# Editing an antibody against a Luteolibacter DUF3634 family protein

A tryptophan near the start of the target chain sits in a greasy stretch of loop, with both antibody chains packed against it. The target is a DUF3634 family protein from Luteolibacter, possibly just one domain of it, and the binder is an antibody Fv. All structures and binding effects here are computed, not measured.

Target sequence: MLWFLKLTSALVLVIREGRLEVAKGNLPAHSRRAVEELLAGASVRDATLHTDGSGRIHFSRQVPRDLHQRLRNVLAST

Starting binder: VH: EVQLQQSGPELVKPGASVKISCKASGYTFTSNVFNWMKQSPEKSLEWIGEIYINTGKTTDNQKFKAKATLTVDKSSSTAYMQLKSLTSEDSAVYYCARDDSPYWGQGTSVTVSS VL: DIVLTQSPASLAVSLGQRATISCRASESVSYDGFKYLQWYQQKPGQPPKVLIYAGSKLLSGVPARFSGSGSGTDFSLNIHPVEEDDIAMYFCQQAFSTPVTFGGGTKLEIK

Structure prediction before any mutation:
Amino acid sequence: MLWFLKLTSALVLVIREGRLEVAKGNLPAHSRRAVEELLAGASVRDATLHTDGSGRIHFSRQVPRDLHQRLRNVLAST
Amino acid sequence: EVQLQQSGPELVKPGASVKISCKASGYTFTSNVFNWMKQSPEKSLEWIGEIYINTGKTTDNQKFKAKATLTVDKSSSTAYMQLKSLTSEDSAVYYCARDDSPYWGQGTSVTVSS
Amino acid sequence: DIVLTQSPASLAVSLGQRATISCRASESVSYDGFKYLQWYQQKPGQPPKVLIYAGSKLLSGVPARFSGSGSGTDFSLNIHPVEEDDIAMYFCQQAFSTPVTFGGGTKLEIK
């Protein structure tokens, strides 16, 4: 994922080679584990998740659409 | 604010190599990506690639893959770009930028003169 | 590669009037309701500076007379009212897909 997301977002999550990194913001350990499990189950190796100004979560194209709501639910409990 | 200080201007002969540095100072996040751009004399801008400081992994514009090599020194928060086999077409101003700052480095002028 | 076509290449505007610069992408740079398009200003001898990110969001400290609009493939930068300090080159940039690409630039002058 390219730059500028850290300028627009309160939370930026990057998945690179199957590993989750919190590029900006805070992610509680239980939420981190849940995100990692969902993405690993779908074999997502590279992706980006970020908030917008309203707090909505945006997903890069590598994240299957059928995971979007499940990931939003995990991230909303944080 | 993050500040990016680039190395000084380069005047070099065709066929030579040059290594440009971009040092970050000020506040830094845990994950930092350096981007490199070329601006030719016609003022067109081209993205050369990005490098992640934590891993040294790159995503390169295929156009520049044989020309430019991106590296980092994590301990000094410094990114490097080496340009090889220089020709007059490589004469340009080169910029670095980080993913956590809206401000680019000041630019490094490279002039290839026979 | 996503090609960004800016128009016009050069624009002369009277002080106090409106300048409109267009950026058209060869494919959409909007996805899931987010716009991956930025606008830059570059004055002679200086690096480009970000004015607008995410299509329409002003960077802190950028005057409100700058505004961005558009979605998908068609975006605009508006400057109203134009002031002498606005004499510069303007570029759009997409950061949706690699390689990152820039528009060819628009030169703004005061007539």

Numbering runs sequentially along each chain, without an antibody numbering scheme. Each trial edits the baseline, meaning the best design so far.

## 1. Heavy-chain 35, 99 and 102

The heavy-chain edits are N to L at position 35, D to S at 99 and P to S at 102. N35 packs against target W3, D99 salt-bridges target K6, and P102 rests on target L7.

The variant is predicted to lower affinity and is dropped. L35 still meets W3, but the K6 salt bridge disappears, S102 only grazes L7, and the binder shifts. Either loss could contribute.

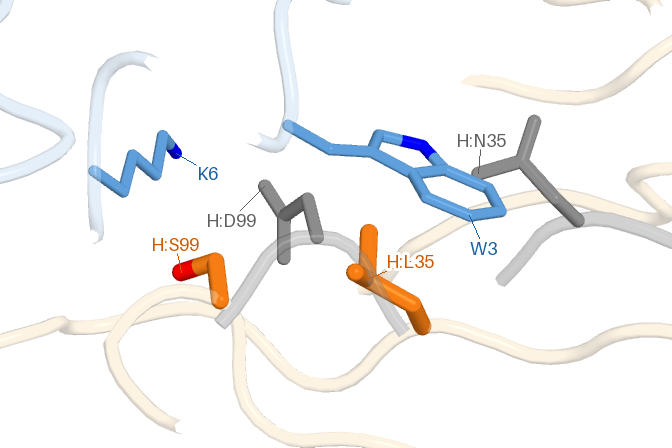
Heavy-chain D to S at 99 and N to L at 35 near target W3 and K6, with old side chains gray, new ones orange and target residues blue. Here and below, any dashes link polar atoms that lie close in one sampled model; the text goes by what most predictions agree on, which may be fewer bonds.

## 2. Heavy-chain 35, light-chain 33 and 100

Heavy-chain N to S at position 35 joins light-chain G to F at 33 and V to S at 100. N35 and V100 both contact target W3, while G33 brushes target H58.

The predicted verdict is a greatly impaired binder. F33 reaches target R56, but neither serine holds W3. Small polar side chains probably leave the indole poorly covered.

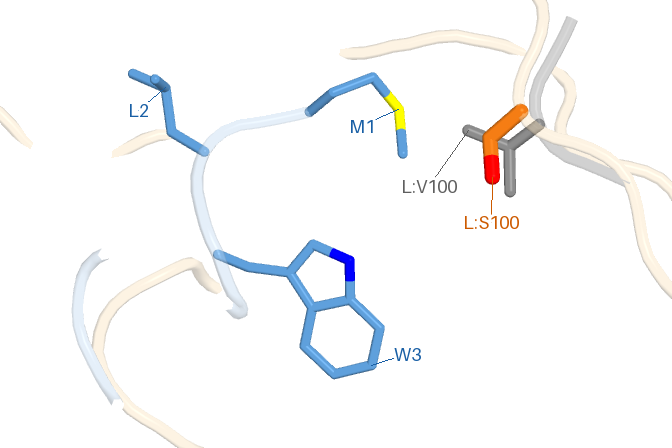
Light-chain V to S at 100, with target M1, L2 and W3.

## 3. Light-chain 96

The edit is F to I at light-chain position 96, in CDR-L3, where the ring lies against target R61.

In the modelled complex the change is affinity-neutral, so the baseline stays. I96 also packs against R61, suggesting that this contact needs no aromatic ring.

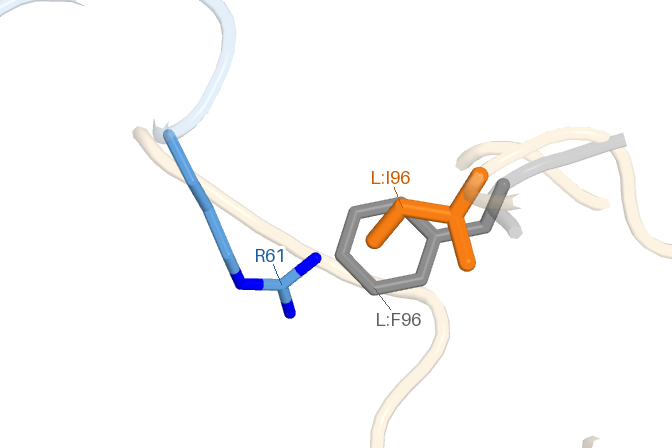
Light-chain F to I at 96, with target R61.

## 4. Heavy-chain 99, light-chain 93

Heavy-chain D to W at position 99 accompanies light-chain Q to F at 93. D99 pairs with target K6, and Q93 skims target W3 and F4.

Grafting these onto the baseline loosens its predicted grip. W99 spreads across target K6, A23 and K24, while F93 hardly engages. The extra surface may not repay the lost salt bridges to target K6 and E17.

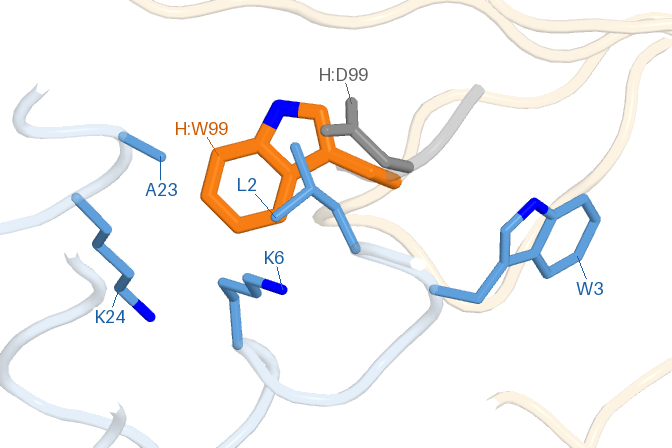
Heavy-chain D to W at 99, with target W3, K6, A23 and K24.

## 5. Light-chain 32, 36 and 98

The light-chain edits are D to S at position 32, Y to F at 36 and T to Q at 98. D32 salt-bridges target R56 and R72, Y36 hydrogen-bonds to target H50, and T98 has no stable partner.

The bottom line is far poorer predicted binding. No reliable pose emerges, so new contacts cannot be read. Removing both a carboxylate and a bonding hydroxyl is a plausible cause.

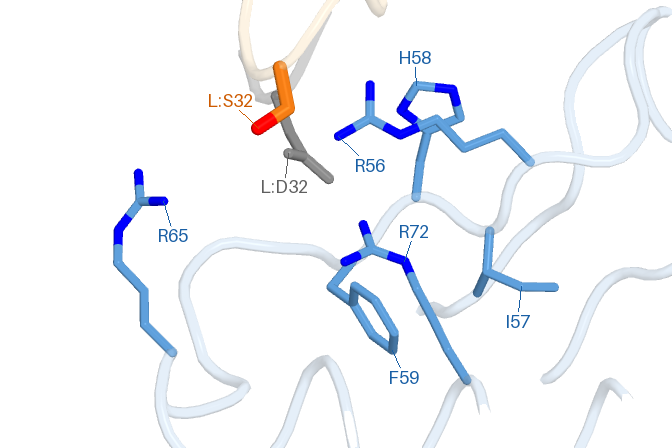
Light-chain D to S at 32, overlaid on the earlier pose, with target R56, H58 and R72.

## 6. Heavy-chain 50 and 99, light-chain 31

Heavy-chain E to V at position 50 and D to S at 99 join light-chain Y to F at 31. E50 grazes target M1, D99 pairs with target K6, and Y31 leans on target R61.

This variant is predicted to lower affinity sharply, and its placement is uncertain. Losing two acids against a basic site may be responsible, though neither edit is isolated.

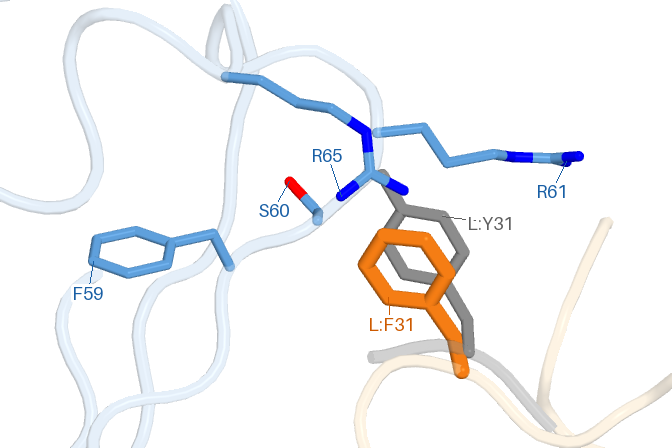
Light-chain Y to F at 31, overlaid on the earlier pose, with target F59, S60 and R61.

## 7. Heavy-chain 31 and 101

The heavy-chain edits are S to H at position 31 and S to V at 101. S31 hydrogen-bonds to target E21 and, through its backbone, to target K6; S101 just reaches target L7.

The computed verdict is an equivalent binder, and the baseline stands. H31 keeps both bonds and adds packing on target E21 and A23, while V101 remains peripheral. Preserving the bonds may matter more than adding bulk.

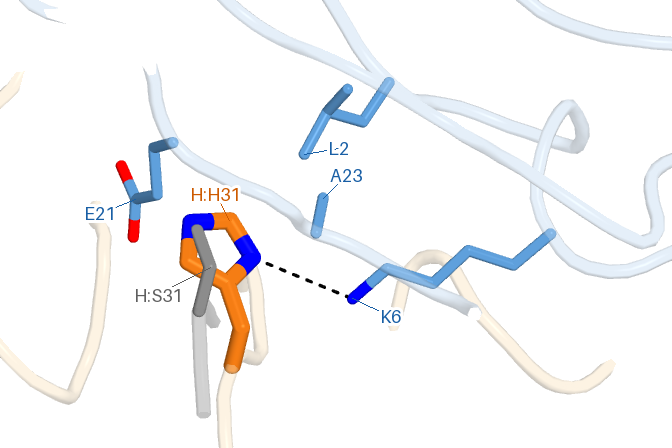
Heavy-chain S to H at 31, with target K6, E21 and A23.

## 8. Heavy-chain 31 and 52, light-chain 32

Heavy-chain S to T at position 31 and Y to E at 52 accompany light-chain D to A at 32. S31 bonds to target K6 and E21, Y52 packs against and hydrogen-bonds to target R16, and D32 bridges target R56 and R72.

For the complex, this is predicted to be a strongly affinity-reducing change. No trustworthy pose results. As in trial 5, the loss of D32 is a suspect, but removing the Y52 ring could also matter.

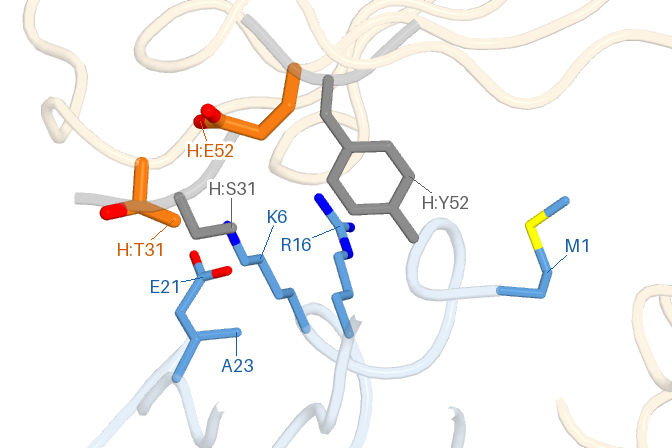
Heavy-chain S to T at 31 and Y to E at 52, with target K6, R16 and E21.

## 9. Light-chain 33, 53 and 93

The light-chain edits are G to N at position 33, Y to F at 53 and Q to D at 93. Framework residue Y53 rests on target T8; G33 skims target H58, and Q93 skims target W3 and F4.

Adding these loosens the modelled grip. F53 moves to target F4 and L7, N33 makes only glancing contact, and D93 makes none that lasts. An acid beside the greasy target segment may be costly.

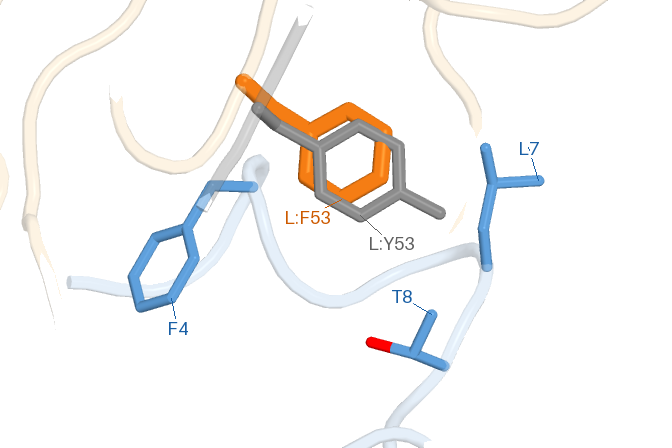
Light-chain Y to F at 53, with target F4, L7 and T8.

## 10. Heavy-chain 50 and 99, light-chain 38

Heavy-chain E to Y at position 50 and D to F at 99 join light-chain Q to Y at 38. E50 brushes target M1, D99 pairs with target K6, and Q38 packs against target F4.

The net prediction is poorer binding. Y50 and F99 reach target W3, and Y38 bonds to target L5 and K6, but the binder shifts and heavy-chain N35 and M37 lose W3. The added rings seem to displace the existing fit.

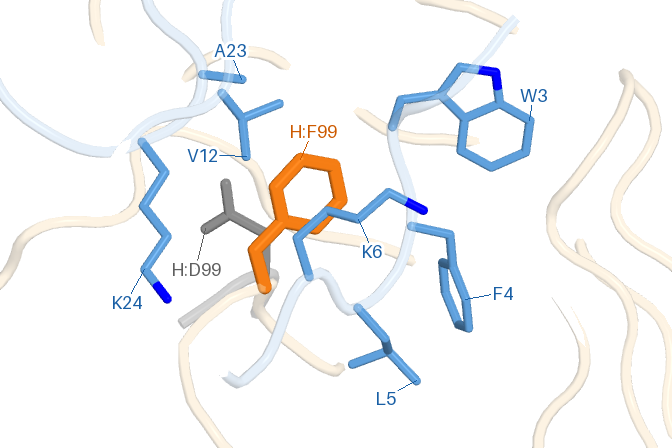
Heavy-chain D to F at 99, with the old binder overlaid on the new pose, beside target W3, F4 and A23.

## 11. Heavy-chain 31, light-chain 97

Heavy-chain S to N at position 31 accompanies light-chain S to D at 97. S31 bonds to target K6 and E21, while S97 has no consistent contact.

The variant is predicted to enhance affinity and becomes the baseline. N31 preserves the serine's bonds, and D97 forms a salt bridge with target R61. That charge pair is the likelier explanation, although the edits are not tested separately.

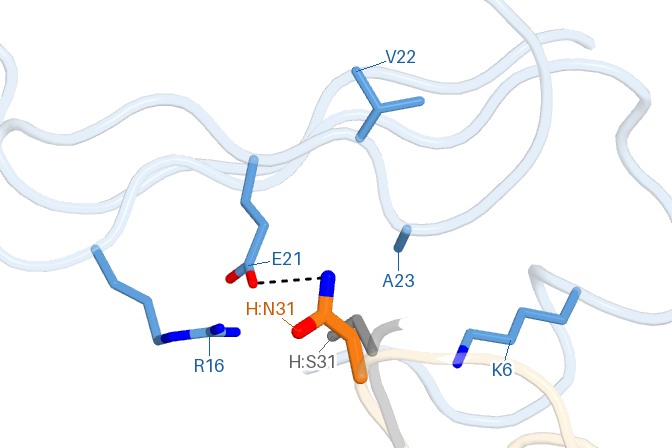
Heavy-chain S to N at 31, with target K6 and E21.

## 12. Light-chain 31

The edit is Y to Q at light-chain position 31, in CDR-L1, where the ring now packs against target F59 and R61.

The predicted verdict is an improved binder, and the edit is carried forward. Q31 hydrogen-bonds to the target F59 backbone. A flexible amide may suit this loop better than a ring, though heavy-chain contacts also rearrange.

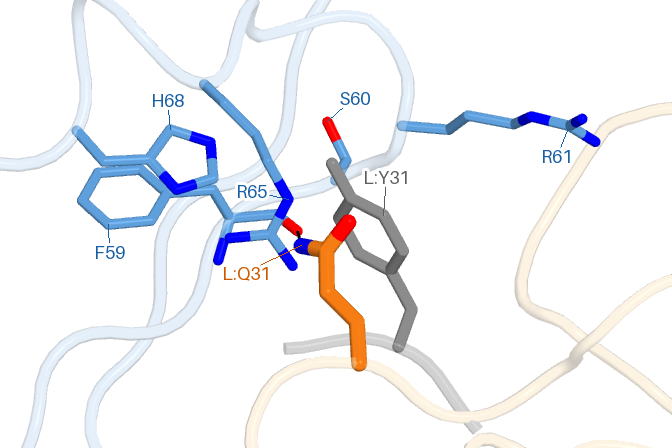
Light-chain Y to Q at 31, with target F59, S60 and R61.

## 13. Light-chain 34, 96 and 98

The light-chain edits are F to Y at position 34, F to D at 96 and T to Y at 98. F34 covers target L5, T8, H50, D52 and H58; F96 meets target R61, and T98 meets target M1.

In the modelled complex the change is affinity-enhancing, and all three edits enter the baseline. Y34 keeps H50, D52 and H58, Y98 keeps M1, and D96 salt-bridges R61. Since isoleucine at 96 is neutral, charge plausibly offers what packing does not, but the credit belongs to the set.

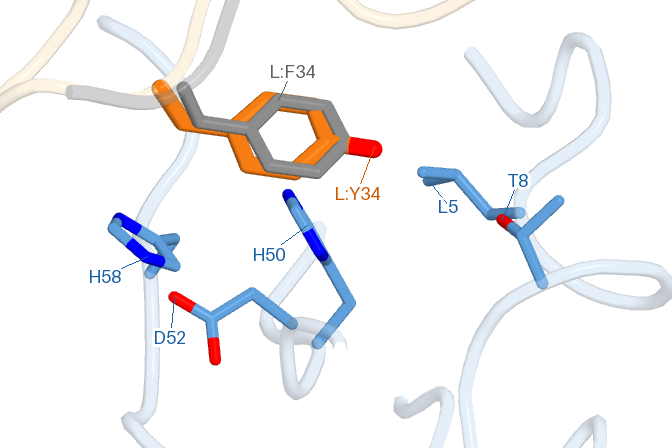
Light-chain F to Y at 34, with target H50, D52 and H58.

## 14. Heavy-chain 33

The edit is V to I at heavy-chain position 33, which lies at the edge of target L2.

Grafting it onto the baseline leaves the predicted grip essentially unchanged, so valine stays. I33 packs against L2, but this small hydrophobic addition apparently counts for little.

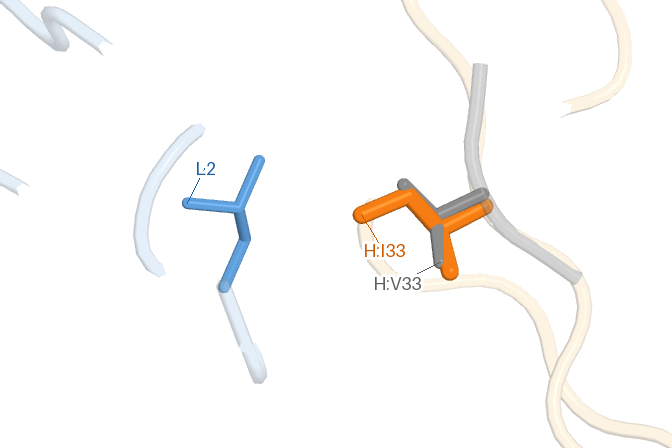
Heavy-chain V to I at 33, with target L2.

## 15. Heavy-chain 31, light-chain 32 and 33

Heavy-chain N to D at position 31 joins light-chain D to A at 32 and G to P at 33. N31 now only skims target L2 and K6, D32 bridges target R56 and R72, and G33 has no regular partner.

The bottom line is much poorer predicted binding. The binder shifts: D31 meets target K24, A32 loses its contacts, and P33 grazes R56. Losing the D32 anchor probably contributes, and proline may also distort the loop.

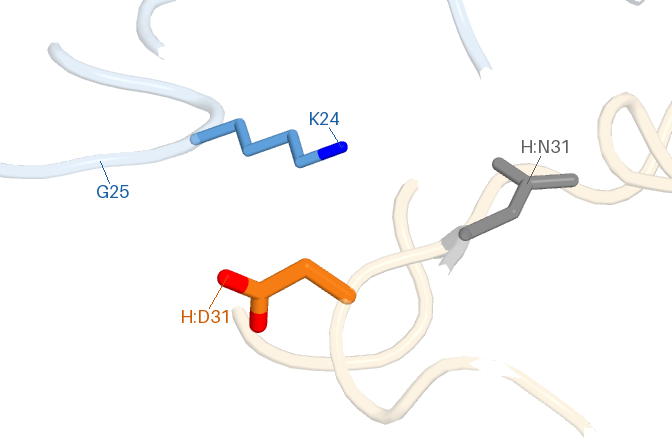
Heavy-chain N to D at 31, with the old binder overlaid on the new pose, beside target K24 and G25.

## 16. Heavy-chain 50, light-chain 36 and 53

Heavy-chain E to R at position 50 accompanies light-chain Y to T at 36 and Y to F at 53. E50 now salt-bridges target R16, Y36 bonds to target H50, and Y53 rests on target T8.

The variant is predicted to lower affinity greatly. In a shifted pose, R50 pairs with target D46, T36 loses H50, and F53 spreads over target W3, F4, L7 and T8. Reversing a charge beside R16 and shortening the tyrosine are both plausible causes.

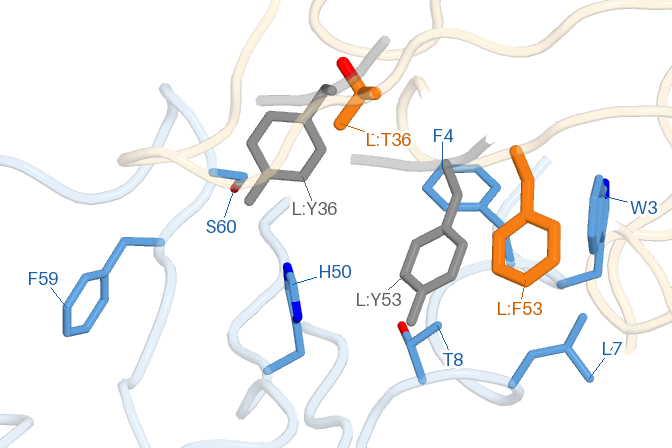
Light-chain Y to F at 53 and Y to T at 36, with target F4, T8 and H50.

## 17. Heavy-chain 101, light-chain 31 and 100

Heavy-chain S to A at position 101 joins light-chain Q to N at 31 and V to L at 100. S101 brushes target F4 and L7, Q31 now packs against target R61, and V100 contacts target M1 and W3.

The computed verdict is an impaired binder. Each replacement keeps its partners, and N31 bonds to the target F59 backbone, so these contacts do not explain the decline. Elsewhere, heavy-chain K57 approaches the like charge of target R16.

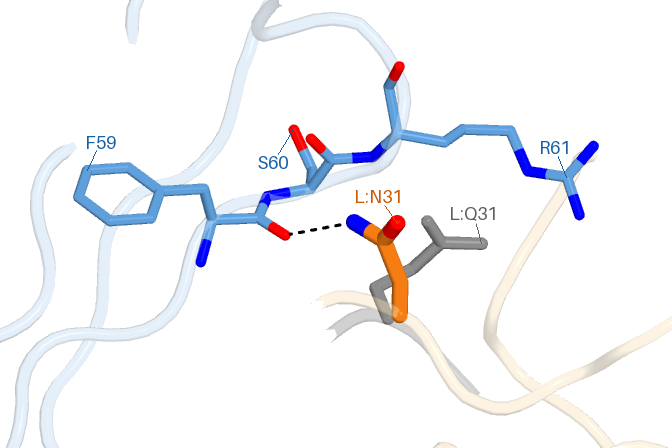
Light-chain Q to N at 31, with target F59, S60 and R61.

## 18. Light-chain 93

The edit is Q to M at light-chain position 93, which now packs against target W3.

For the complex, the change is predicted to be affinity-neutral and is not kept. M93 also packs against W3, suggesting that similarly sized, uncharged side chains serve equally well.

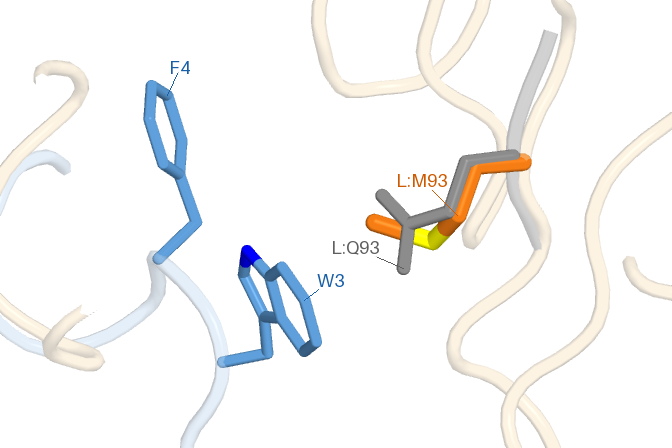
Light-chain Q to M at 93, with target W3 and F4.

## What this target wants from a binder

The best design comes from trial 13, with a confidently modelled interface and far better predicted binding than the start. It carries heavy-chain N31 and light-chain Q31, Y34, D96, D97 and Y98.

Final binder: VH: EVQLQQSGPELVKPGASVKISCKASGYTFTNNVFNWMKQSPEKSLEWIGEIYINTGKTTDNQKFKAKATLTVDKSSSTAYMQLKSLTSEDSAVYYCARDDSPYWGQGTSVTVSS VL: DIVLTQSPASLAVSLGQRATISCRASESVSQDGYKYLQWYQQKPGQPPKVLIYAGSKLLSGVPARFSGSGSGTDFSLNIHPVEEDDIAMYFCQQADDYPVTFGGGTKLEIK

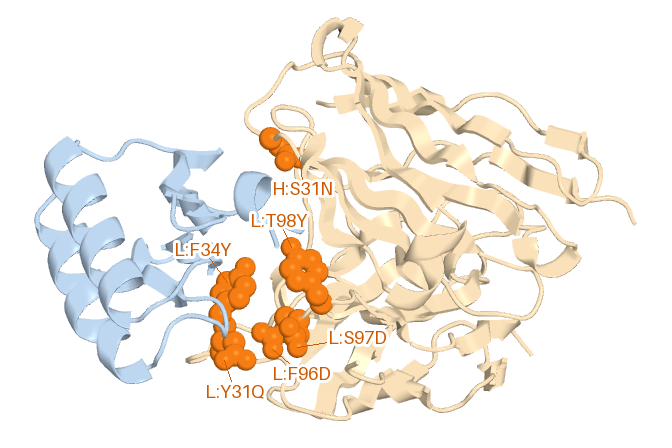
The final complex, with the target pale blue, the binder pale orange and side chains that differ from the start as orange spheres.

The predictions favor acids facing the target's arginines. Light-chain D32 holds target R56 and R72, light-chain E27, D96 and D97 surround target R61, and heavy-chain E50 pairs with target R16. Every variant replacing light-chain D32, heavy-chain E50 or heavy-chain D99 fares worse, always alongside other edits. D99 ends up against target L2 and the F4 backbone, so its value may go beyond charge.

They also favor preserving the snug, uncharged lining around target W3 and F4: heavy-chain N35 and M37 with light-chain Q38, Y40, V50, Q93 and V100. Light-chain Y34 and Y36 supply rings against target H50, with Y36 adding a hydrogen bond, and glutamine is preferred to tyrosine at light-chain 31.

The models argue against stripping those acids, shrinking the residues around W3, or crowding that region with new aromatic rings. Extra packing alone brings little predicted benefit.